Nanobody design against the UPF0235 protein E7047_05425

The nanobody covers a largely basic surface of UPF0235 protein E7047_05425, from a Lentisphaerota bacterium. Loops bearing arginines and prolines form one part of this patch, and strands presenting lysine, histidine, asparagine and cysteine form another.

Target sequence: MEPVPDGAVTSQGNDTCLISCLATPRASRNALCNWHDGRLKVALAAPPVDGEANKVLVKFMAGVLNVNKSSVEVVNGLTGRRKVVAVKGLSVQEVKDMLTGALQKS

Starting nanobody, numbered sequentially along the chain: DVQLQESGGGSVQAGGSLTLSCTASGLVSNIYIAGWYRQAPGKERELIATIDDDGRIDYKDSVQGRFIITRDNTGDNTKSTVTLQMNRLKPEDTAVYYCNTLDEYLEKDTWGQGTRVTVSS

Backbone model:
């Protein structure tokens, strides 16, 4: 089991965490995959088209972190594979624990 | 830039096997997803298999257990080959098969020209 890479989950303040993600479209289902190059690789059942992948990513991550979809937002990398997801309402350690737990179940 | 060339299509009877090959040339080191799509007459093009830069493989349920995607692991040269071994073929597998790649920096699909597979009952 891999530890959460340094810098992959950080605090932005205002009860907000930032998660460095690596989106991998064209999957058969949404899934957390692994840590890749310091980022959380997320398989998305979505085409690699602009806003579609981001919407799927937000909804999926909200489910993984057990928060409302409105608490999750893509704040960097609106286009491209490398994205930063903001999550309100969880501490850095809570996010790390939940991601680690979800990766073990994959 | 990347160029794709498919080969290996043809006609086969149900239950038979075919191997498709896709040779990517050019700047192939930045390809992070390679895959195969197919399009039957009158239907939309559908994704059937992918392999990513960590070797993670995804299959569409209808081909899971029958099709095997592999990619050349020989490192950073100007060519890479993606192969689709198709076993226990059925008439419903009849389609034009397309190789596709996503390049990390171009953020755009590259498509092959397609290779026709016909499975007769």
């Amino acid at each position: 089991m891999e530890p959460v890479p340094d810098g992959a989950v950080t605090s932005q303040g205002n009860d907000t965490c930032l998660i460095s993600c690596l989106a991998t479209p064209r999957a058969s289902r949404n899934a957390l995959c692994n840590w890749h190059d310091g980022r959380l690789k997320v398989a998305l059942a979505a085409p690699p088209v602009d806003g579609e992948a981001n919407k799927v990513l937000v909804k999926f991550m909200a489910g993984v972190l057990n928060v409302n979809k409105s608490s999750v937002e893509v704040v960097n990398g609106l286009t491209g594979r490398r994205k930063v997801v903001a999550v309100k309402g969880l501490s850095v350690q809570e996010v790390k624990d939940m991601l680690t737990g979800a990766l073990q179940k994959s | 830039d990347v160029q794709l060339q498919e080969s290996g299509g043809g006609s086969v009877q149900a239950g038979g096997s075919l191997t498709l090959s896709c040779t990517a040339s050019g700047l192939v080191s930045n390809i992070y997803i390679a895959g195969w799509y197919r399009q039957a007459p009158g239907k939309e093009r559908e994704l059937i298999a992918t392999i990513d830069d960590d070797g993670r493989i995804d299959y569409k349920d209808s081909v899971q257990g029958r099709f095997i995607i592999t990619r050349d692991n020989t490192g950073d040269n100007t060519k890479s080959t993606v192969t689709l071994q198709m076993n226990r073929l059925k008439p419903e597998d009849t389609a034009v098969y397309y190789c596709n790649t996503l390049d990390e920096y171009l953020e755009k699909d590259t498509w092959g020209q397609g290779t026709r597979v016909t499975v007769s009952s």

All structures and binding outcomes here are computed predictions, with nothing measured. Each trial alters the current lead, the best design so far, and every change is in the binder.

1. Tyr32→Leu in CDR1 comes with Asp54→Trp in CDR2. The tyrosine rests against target Pro25 and Arg81, while the aspartate hydrogen-bonds to target Asn34 and His36 and pairs with Lys41. Predicted binding is reduced, and the starting design remains the lead. The variant cannot be placed reliably on the target. Losing the aspartate's polar network is a plausible cause, but the two effects cannot be separated.

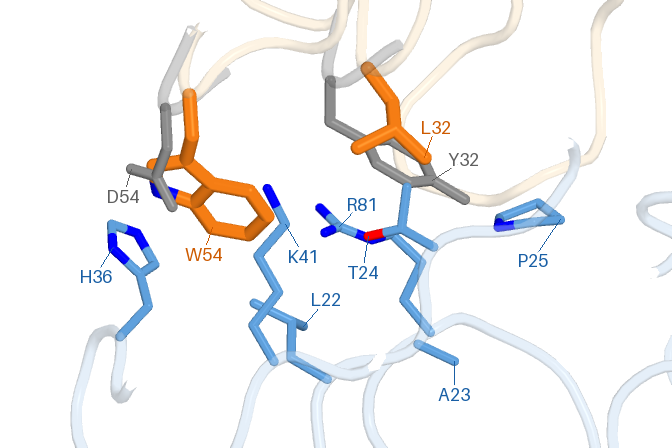
Tyr32→Leu and Asp54→Trp, with old side chains in gray, new ones in orange, and target residues including Pro25, His36, Lys41 and Arg81 in blue. In every panel, a dashed line is a polar contact in that particular model; the text counts only contacts that most of the models share.

2. Glu104→Asp shortens a CDR3 side chain that forms a salt bridge with target Arg82. Predicted binding is essentially unchanged, and the change is not kept. The aspartate pairs with both target Arg81 and Arg82, suggesting that either acid suits this spot.

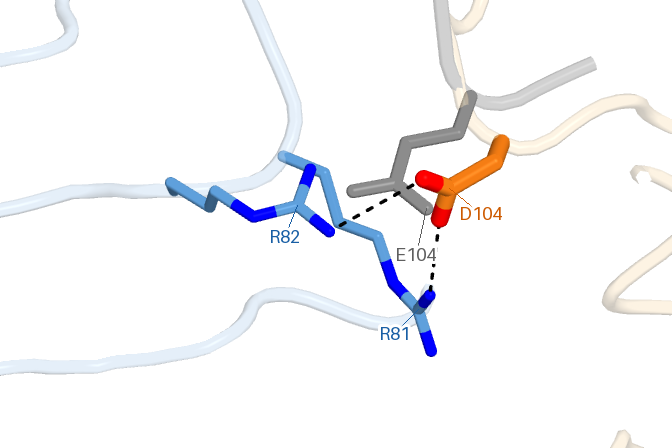
Glu104→Asp beside target Arg81 and Arg82.

3. Ile33→Leu alters a CDR1 residue lying against target Thr24 and Pro25. Predicted binding is greatly improved, and this becomes the current lead. The leucine contacts target Arg26 instead. Moving the branch point one carbon outward probably lets it fit against the arginine's aliphatic stem.

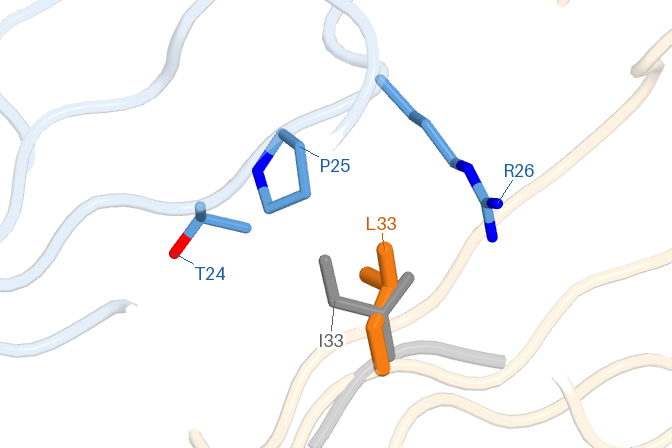
Ile33→Leu with target Thr24, Pro25 and Arg26.

4. Glu104→Asp is made in the new lead, where the glutamate leans on target Arg81 and pairs with both Arg81 and Arg82. The predicted effect is about neutral, so the glutamate stays. Aspartate keeps both salt bridges, which may be why length matters little.

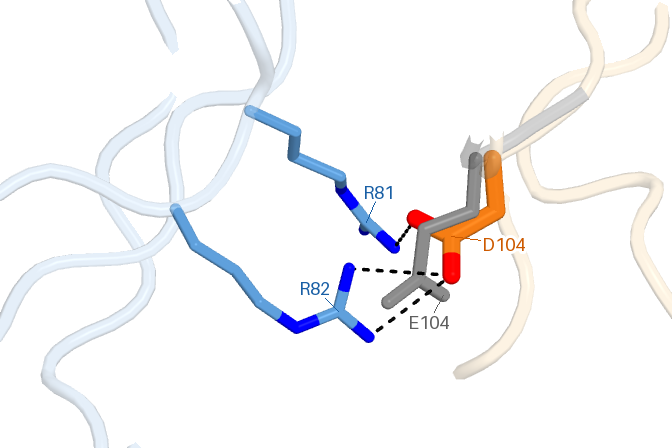
Glu104→Asp near target Arg81 and Arg82.

5. Arg56→Lys in CDR2 is combined with Leu102→Glu in CDR3. The arginine lies against target Cys33, and the leucine against target Arg26 and Pro48. The calculation strongly disfavors the pair, and it is dropped. No dependable bound arrangement emerges, so contacts cannot show which change is responsible.

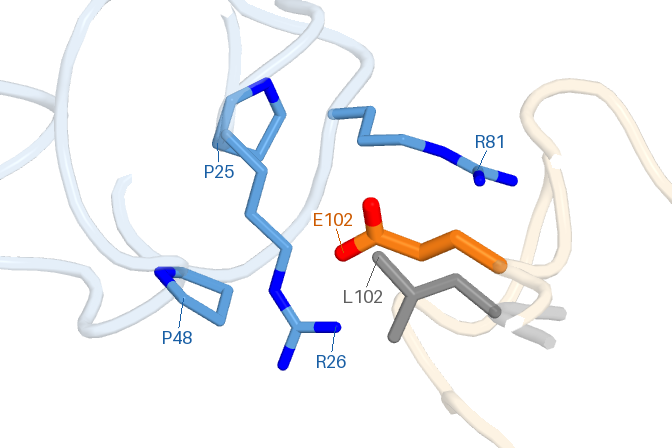
Leu102→Glu with target Pro25, Arg26, Pro48 and Arg81.

6. Asp54→Glu lengthens the acid that engages target Asn34, His36 and Lys41, and Asn100→Ser shortens a CDR3 residue hydrogen-bonded to target Arg26. Predicted binding is sharply reduced, and neither is kept. The glutamate preserves the aspartate's contacts, whereas the serine hardly reaches Arg26. The lost hydrogen bond is the likelier cause, though it is not tested alone.

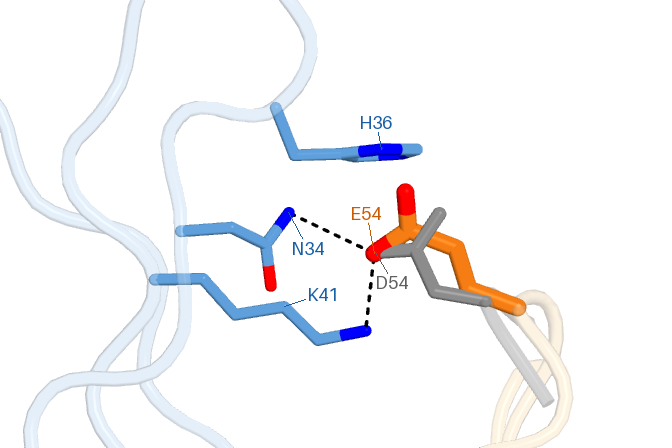
Asp54→Glu with target Asn34, His36 and Lys41.

7. Glu104→Asp is paired with Leu106→Thr, also in CDR3. The glutamate bridges target Arg81 and Arg82, and the leucine has no persistent target contact. The predicted effect is positive, and both changes enter the current lead. The aspartate holds both bridges and the threonine finds no steady partner, while binder Asp53 loses its bridge to target Arg81. Because Glu104→Asp alone is neutral, the gain presumably comes from the threonine or the combination, but the contacts do not explain it.

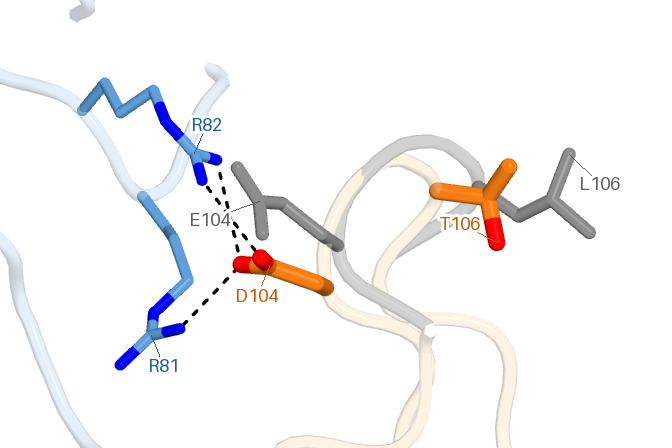
Glu104→Asp and Leu106→Thr with target Arg81 and Arg82.

8. Tyr32→Gln replaces a ring that now touches target Thr24, Pro25 and Arg81. Predicted binding stays about level, and the tyrosine is retained. The glutamine lies along target Arg81 and hydrogen-bonds to it, while binder Leu102 gains contact with target Pro25. These gains may offset the loss of the ring.

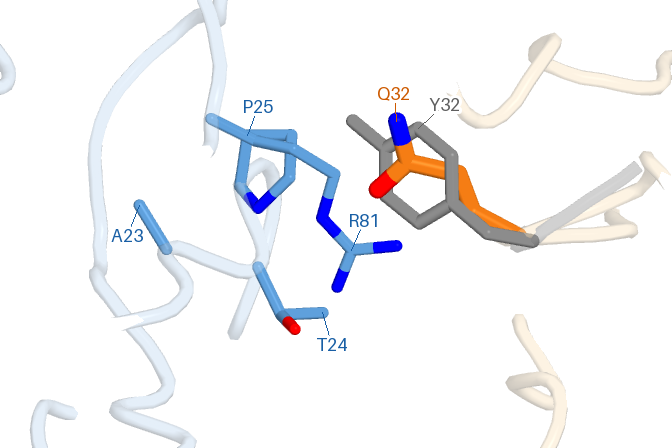
Tyr32→Gln with target Ala23, Thr24, Pro25 and Arg81.

9. Glu107→Ala removes a CDR3 acid that only grazes target Pro48 and Arg81. The predicted effect is strongly negative, so the lead stands. The alanine touches target Val49. Direct contacts explain little here, but the glutamate may supply longer-range attraction to the basic surface.

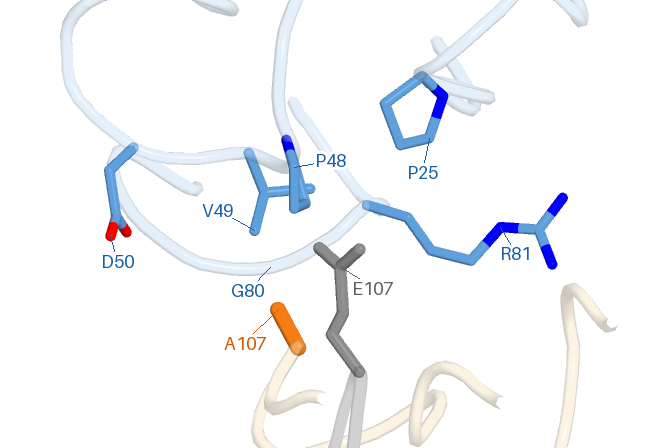
Glu107→Ala with target residues including Pro48, Val49 and Arg81.

10. Leu33→Ile restores the starting residue in place of the leucine that sits against target Arg26. Predicted binding is greatly reduced, and the leucine stays. The isoleucine returns to target Thr24 and Pro25, and binder Asp58 loses its hydrogen bond to the backbone of target Ser28. Together with trial 3, this argues that shape matters here, since the two isomers are similarly hydrophobic.

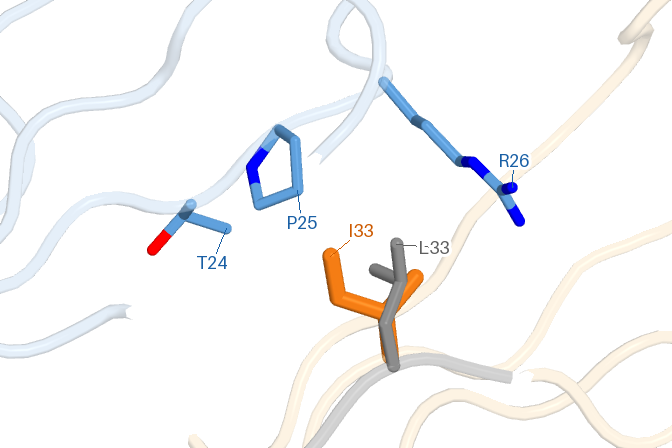
Leu33→Ile with target Thr24, Pro25 and Arg26.

11. Leu102→Glu, now alone, puts an acid where the leucine contacts target Arg26. It is strongly disfavored by the calculation and discarded. The glutamate forms a salt bridge with that arginine, but binder Leu33 loses contact with it and binder Tyr32 leaves target Pro25. The ion pair apparently cannot repay the lost nonpolar packing and the cost of stripping water from a carboxylate.

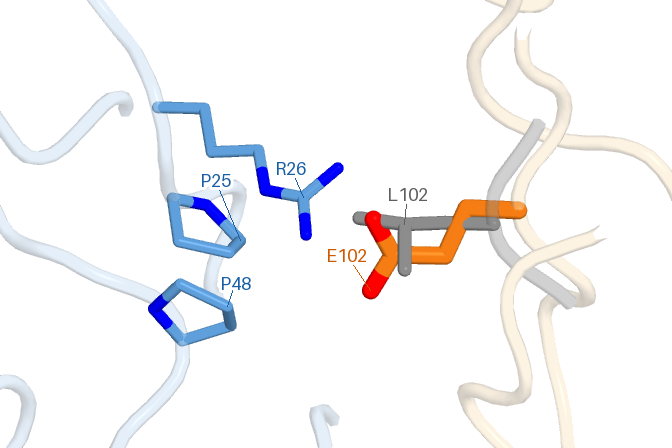
Leu102→Glu with target Pro25, Arg26 and Pro48.

12. Leu102→Arg gives the same neighbor of target Arg26 a positive charge. Predicted binding is reduced, and the lead keeps its leucine. The new arginine reaches target Pro48 but sits close to Arg26, where repulsion is likely. With both charges disfavored, the position seems to prefer a nonpolar side chain.

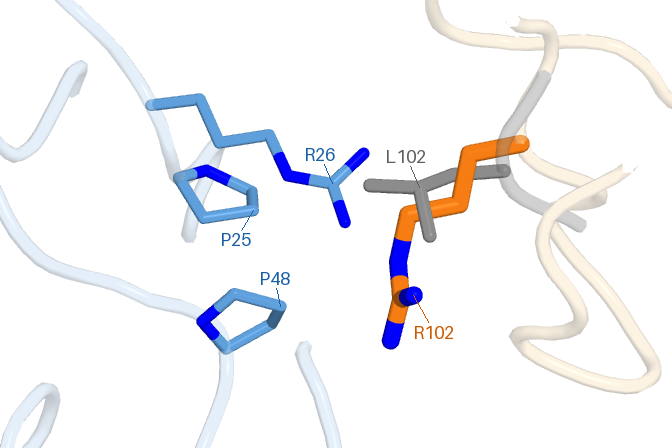
Leu102→Arg with target Pro25, Arg26 and Pro48.

13. Ile57→Thr changes a CDR2 residue with no lasting target contact. Predicted binding is improved, and the threonine joins the current lead. It has no steady partner either, but binder Arg56 no longer sits near the like charge of target Arg29. Relief of that repulsion may contribute indirectly.

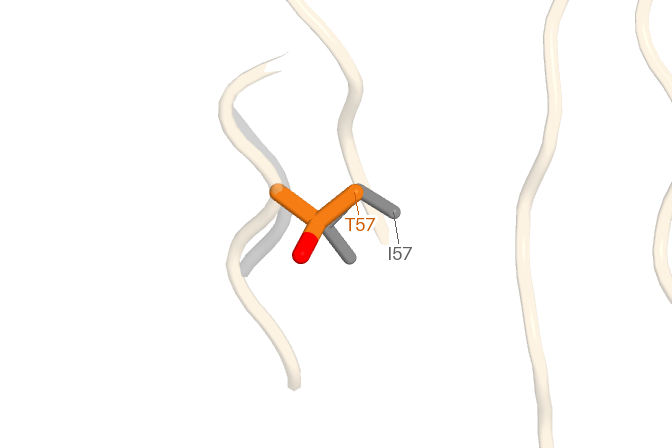
Ile57→Thr, with no target residue near enough to be drawn.

14. Arg56→Thr shortens a residue that rests on target Cys33 and hydrogen-bonds to its backbone. The predicted effect is large and negative, and the arginine is kept. The threonine hydrogen-bonds to target Lys41 instead, while binder Asp53 switches from Lys41 to target Arg81 and binder Tyr37 loses its bond to target Arg26. The arginine's reach to Cys33 may help seat the wider interface.

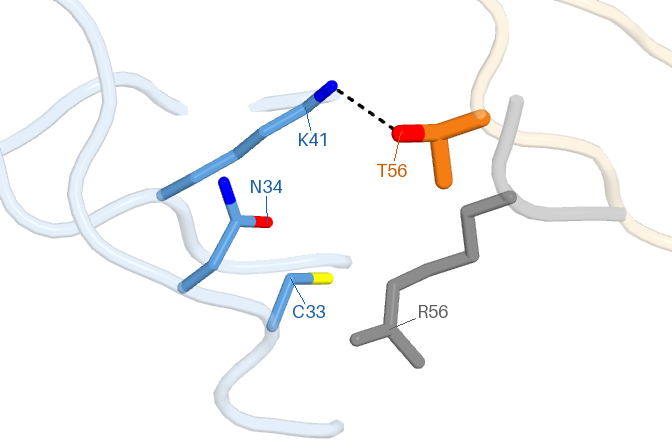
Arg56→Thr with target Cys33, Asn34 and Lys41.

15. Asp53→Thr replaces a CDR2 acid paired with target Lys41. Predicted binding is much reduced, so the aspartate remains. The threonine only brushes target His36 and Lys41. The lost salt bridge probably matters, even though binder Asp52 and Asp54 engage the same lysine.

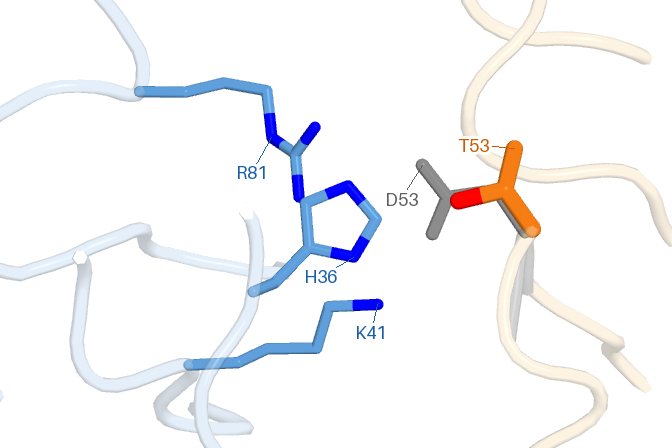
Asp53→Thr with target His36, Lys41 and Arg81.

16. Arg56→Gly and Leu102→Trp alter the residues contacting target Cys33 and Arg26, respectively. The calculation heavily disfavors the combination, and the lead is unaltered. The variant has no trustworthy modelled position on the target. The missing arginine, the bulky indole or both could be responsible.

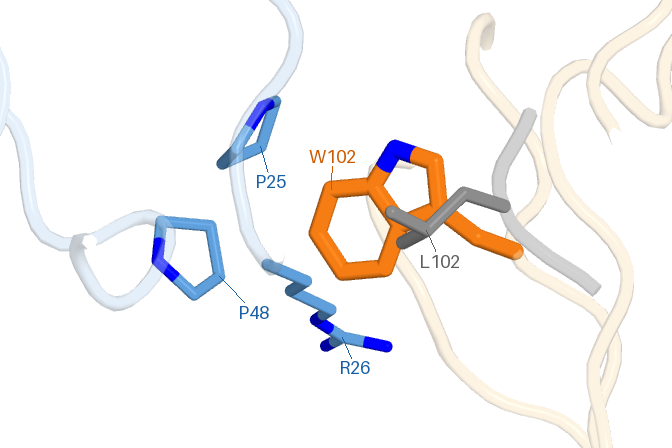
Leu102→Trp with target Pro25, Arg26 and Pro48.

17. Tyr32→Asn is made with Asp104→Leu. The tyrosine lies against target Pro25 and Arg81, and the aspartate pairs with target Arg81 and Arg82. Predicted binding is reduced, and neither change is adopted. The asparagine makes no stable contact, the leucine settles against target Leu22, Thr24, Pro25 and Arg81, and binder Tyr37 loses its bond to target Arg26. The added packing seems not to cover the combined losses, though neither change can be blamed alone.

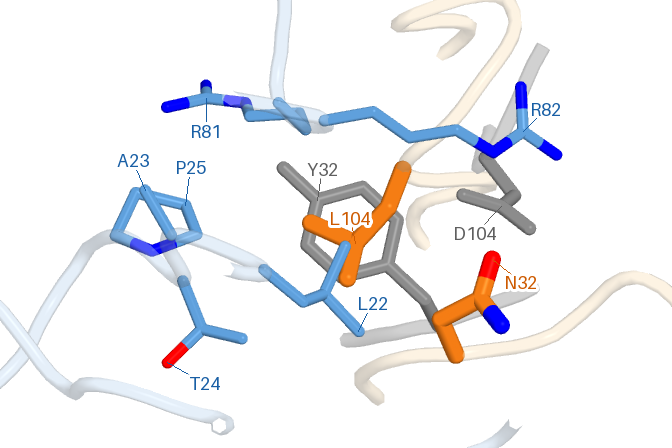
Tyr32→Asn and Asp104→Leu with target residues including Leu22, Pro25, Arg81 and Arg82.

The best design overall is the lead from trial 13, carrying Ile33→Leu, Ile57→Thr, Glu104→Asp and Leu106→Thr. Its predicted binding is greatly improved over the start, and its interface is modelled with confidence.

Final sequence: DVQLQESGGGSVQAGGSLTLSCTASGLVSNIYLAGWYRQAPGKERELIATIDDDGRTDYKDSVQGRFIITRDNTGDNTKSTVTLQMNRLKPEDTAVYYCNTLDDYTEKDTWGQGTRVTVSS

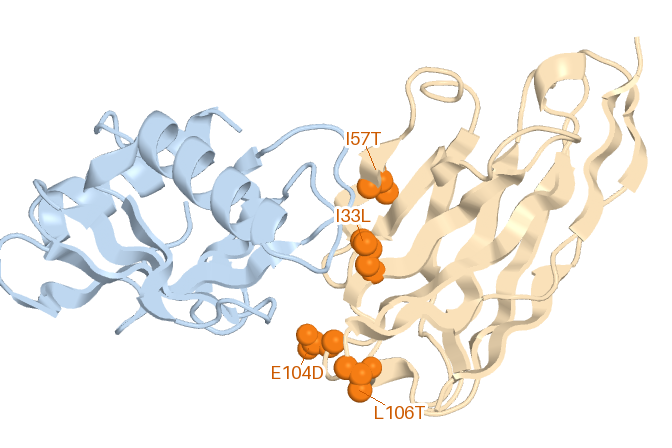
The final complex, with the target in pale blue, the binder in pale orange and side chains that differ from the start as orange spheres.

The predictions favor a binder that surrounds target Arg26 with both nonpolar and polar groups. Binder Leu33, Leu47 and Leu102 supply the packing, Tyr37 and Asn100 the hydrogen bonds, and Asp109 the countercharge. Isoleucine at binder position 33 and either charge at 102 are disfavored, even when a salt bridge results.

Elsewhere they mostly favor acids on the binder: Asp52, Asp53 and Asp54 around target Lys41, either acid at 104 facing target Arg81 and Arg82, and Glu107 despite its slight contact. Binder Arg56 is the exception, reaching the backbone of target Cys33, while nearby Asp58 hydrogen-bonds to target Ser28. Binder position 32 accepts tyrosine or glutamine against target Arg81, and threonine suits 57 and, alongside Asp104, 106. On these predictions, avoid trading binder Asp53, Arg56 or Glu107 for small neutral residues, and be wary of shortening Asn100.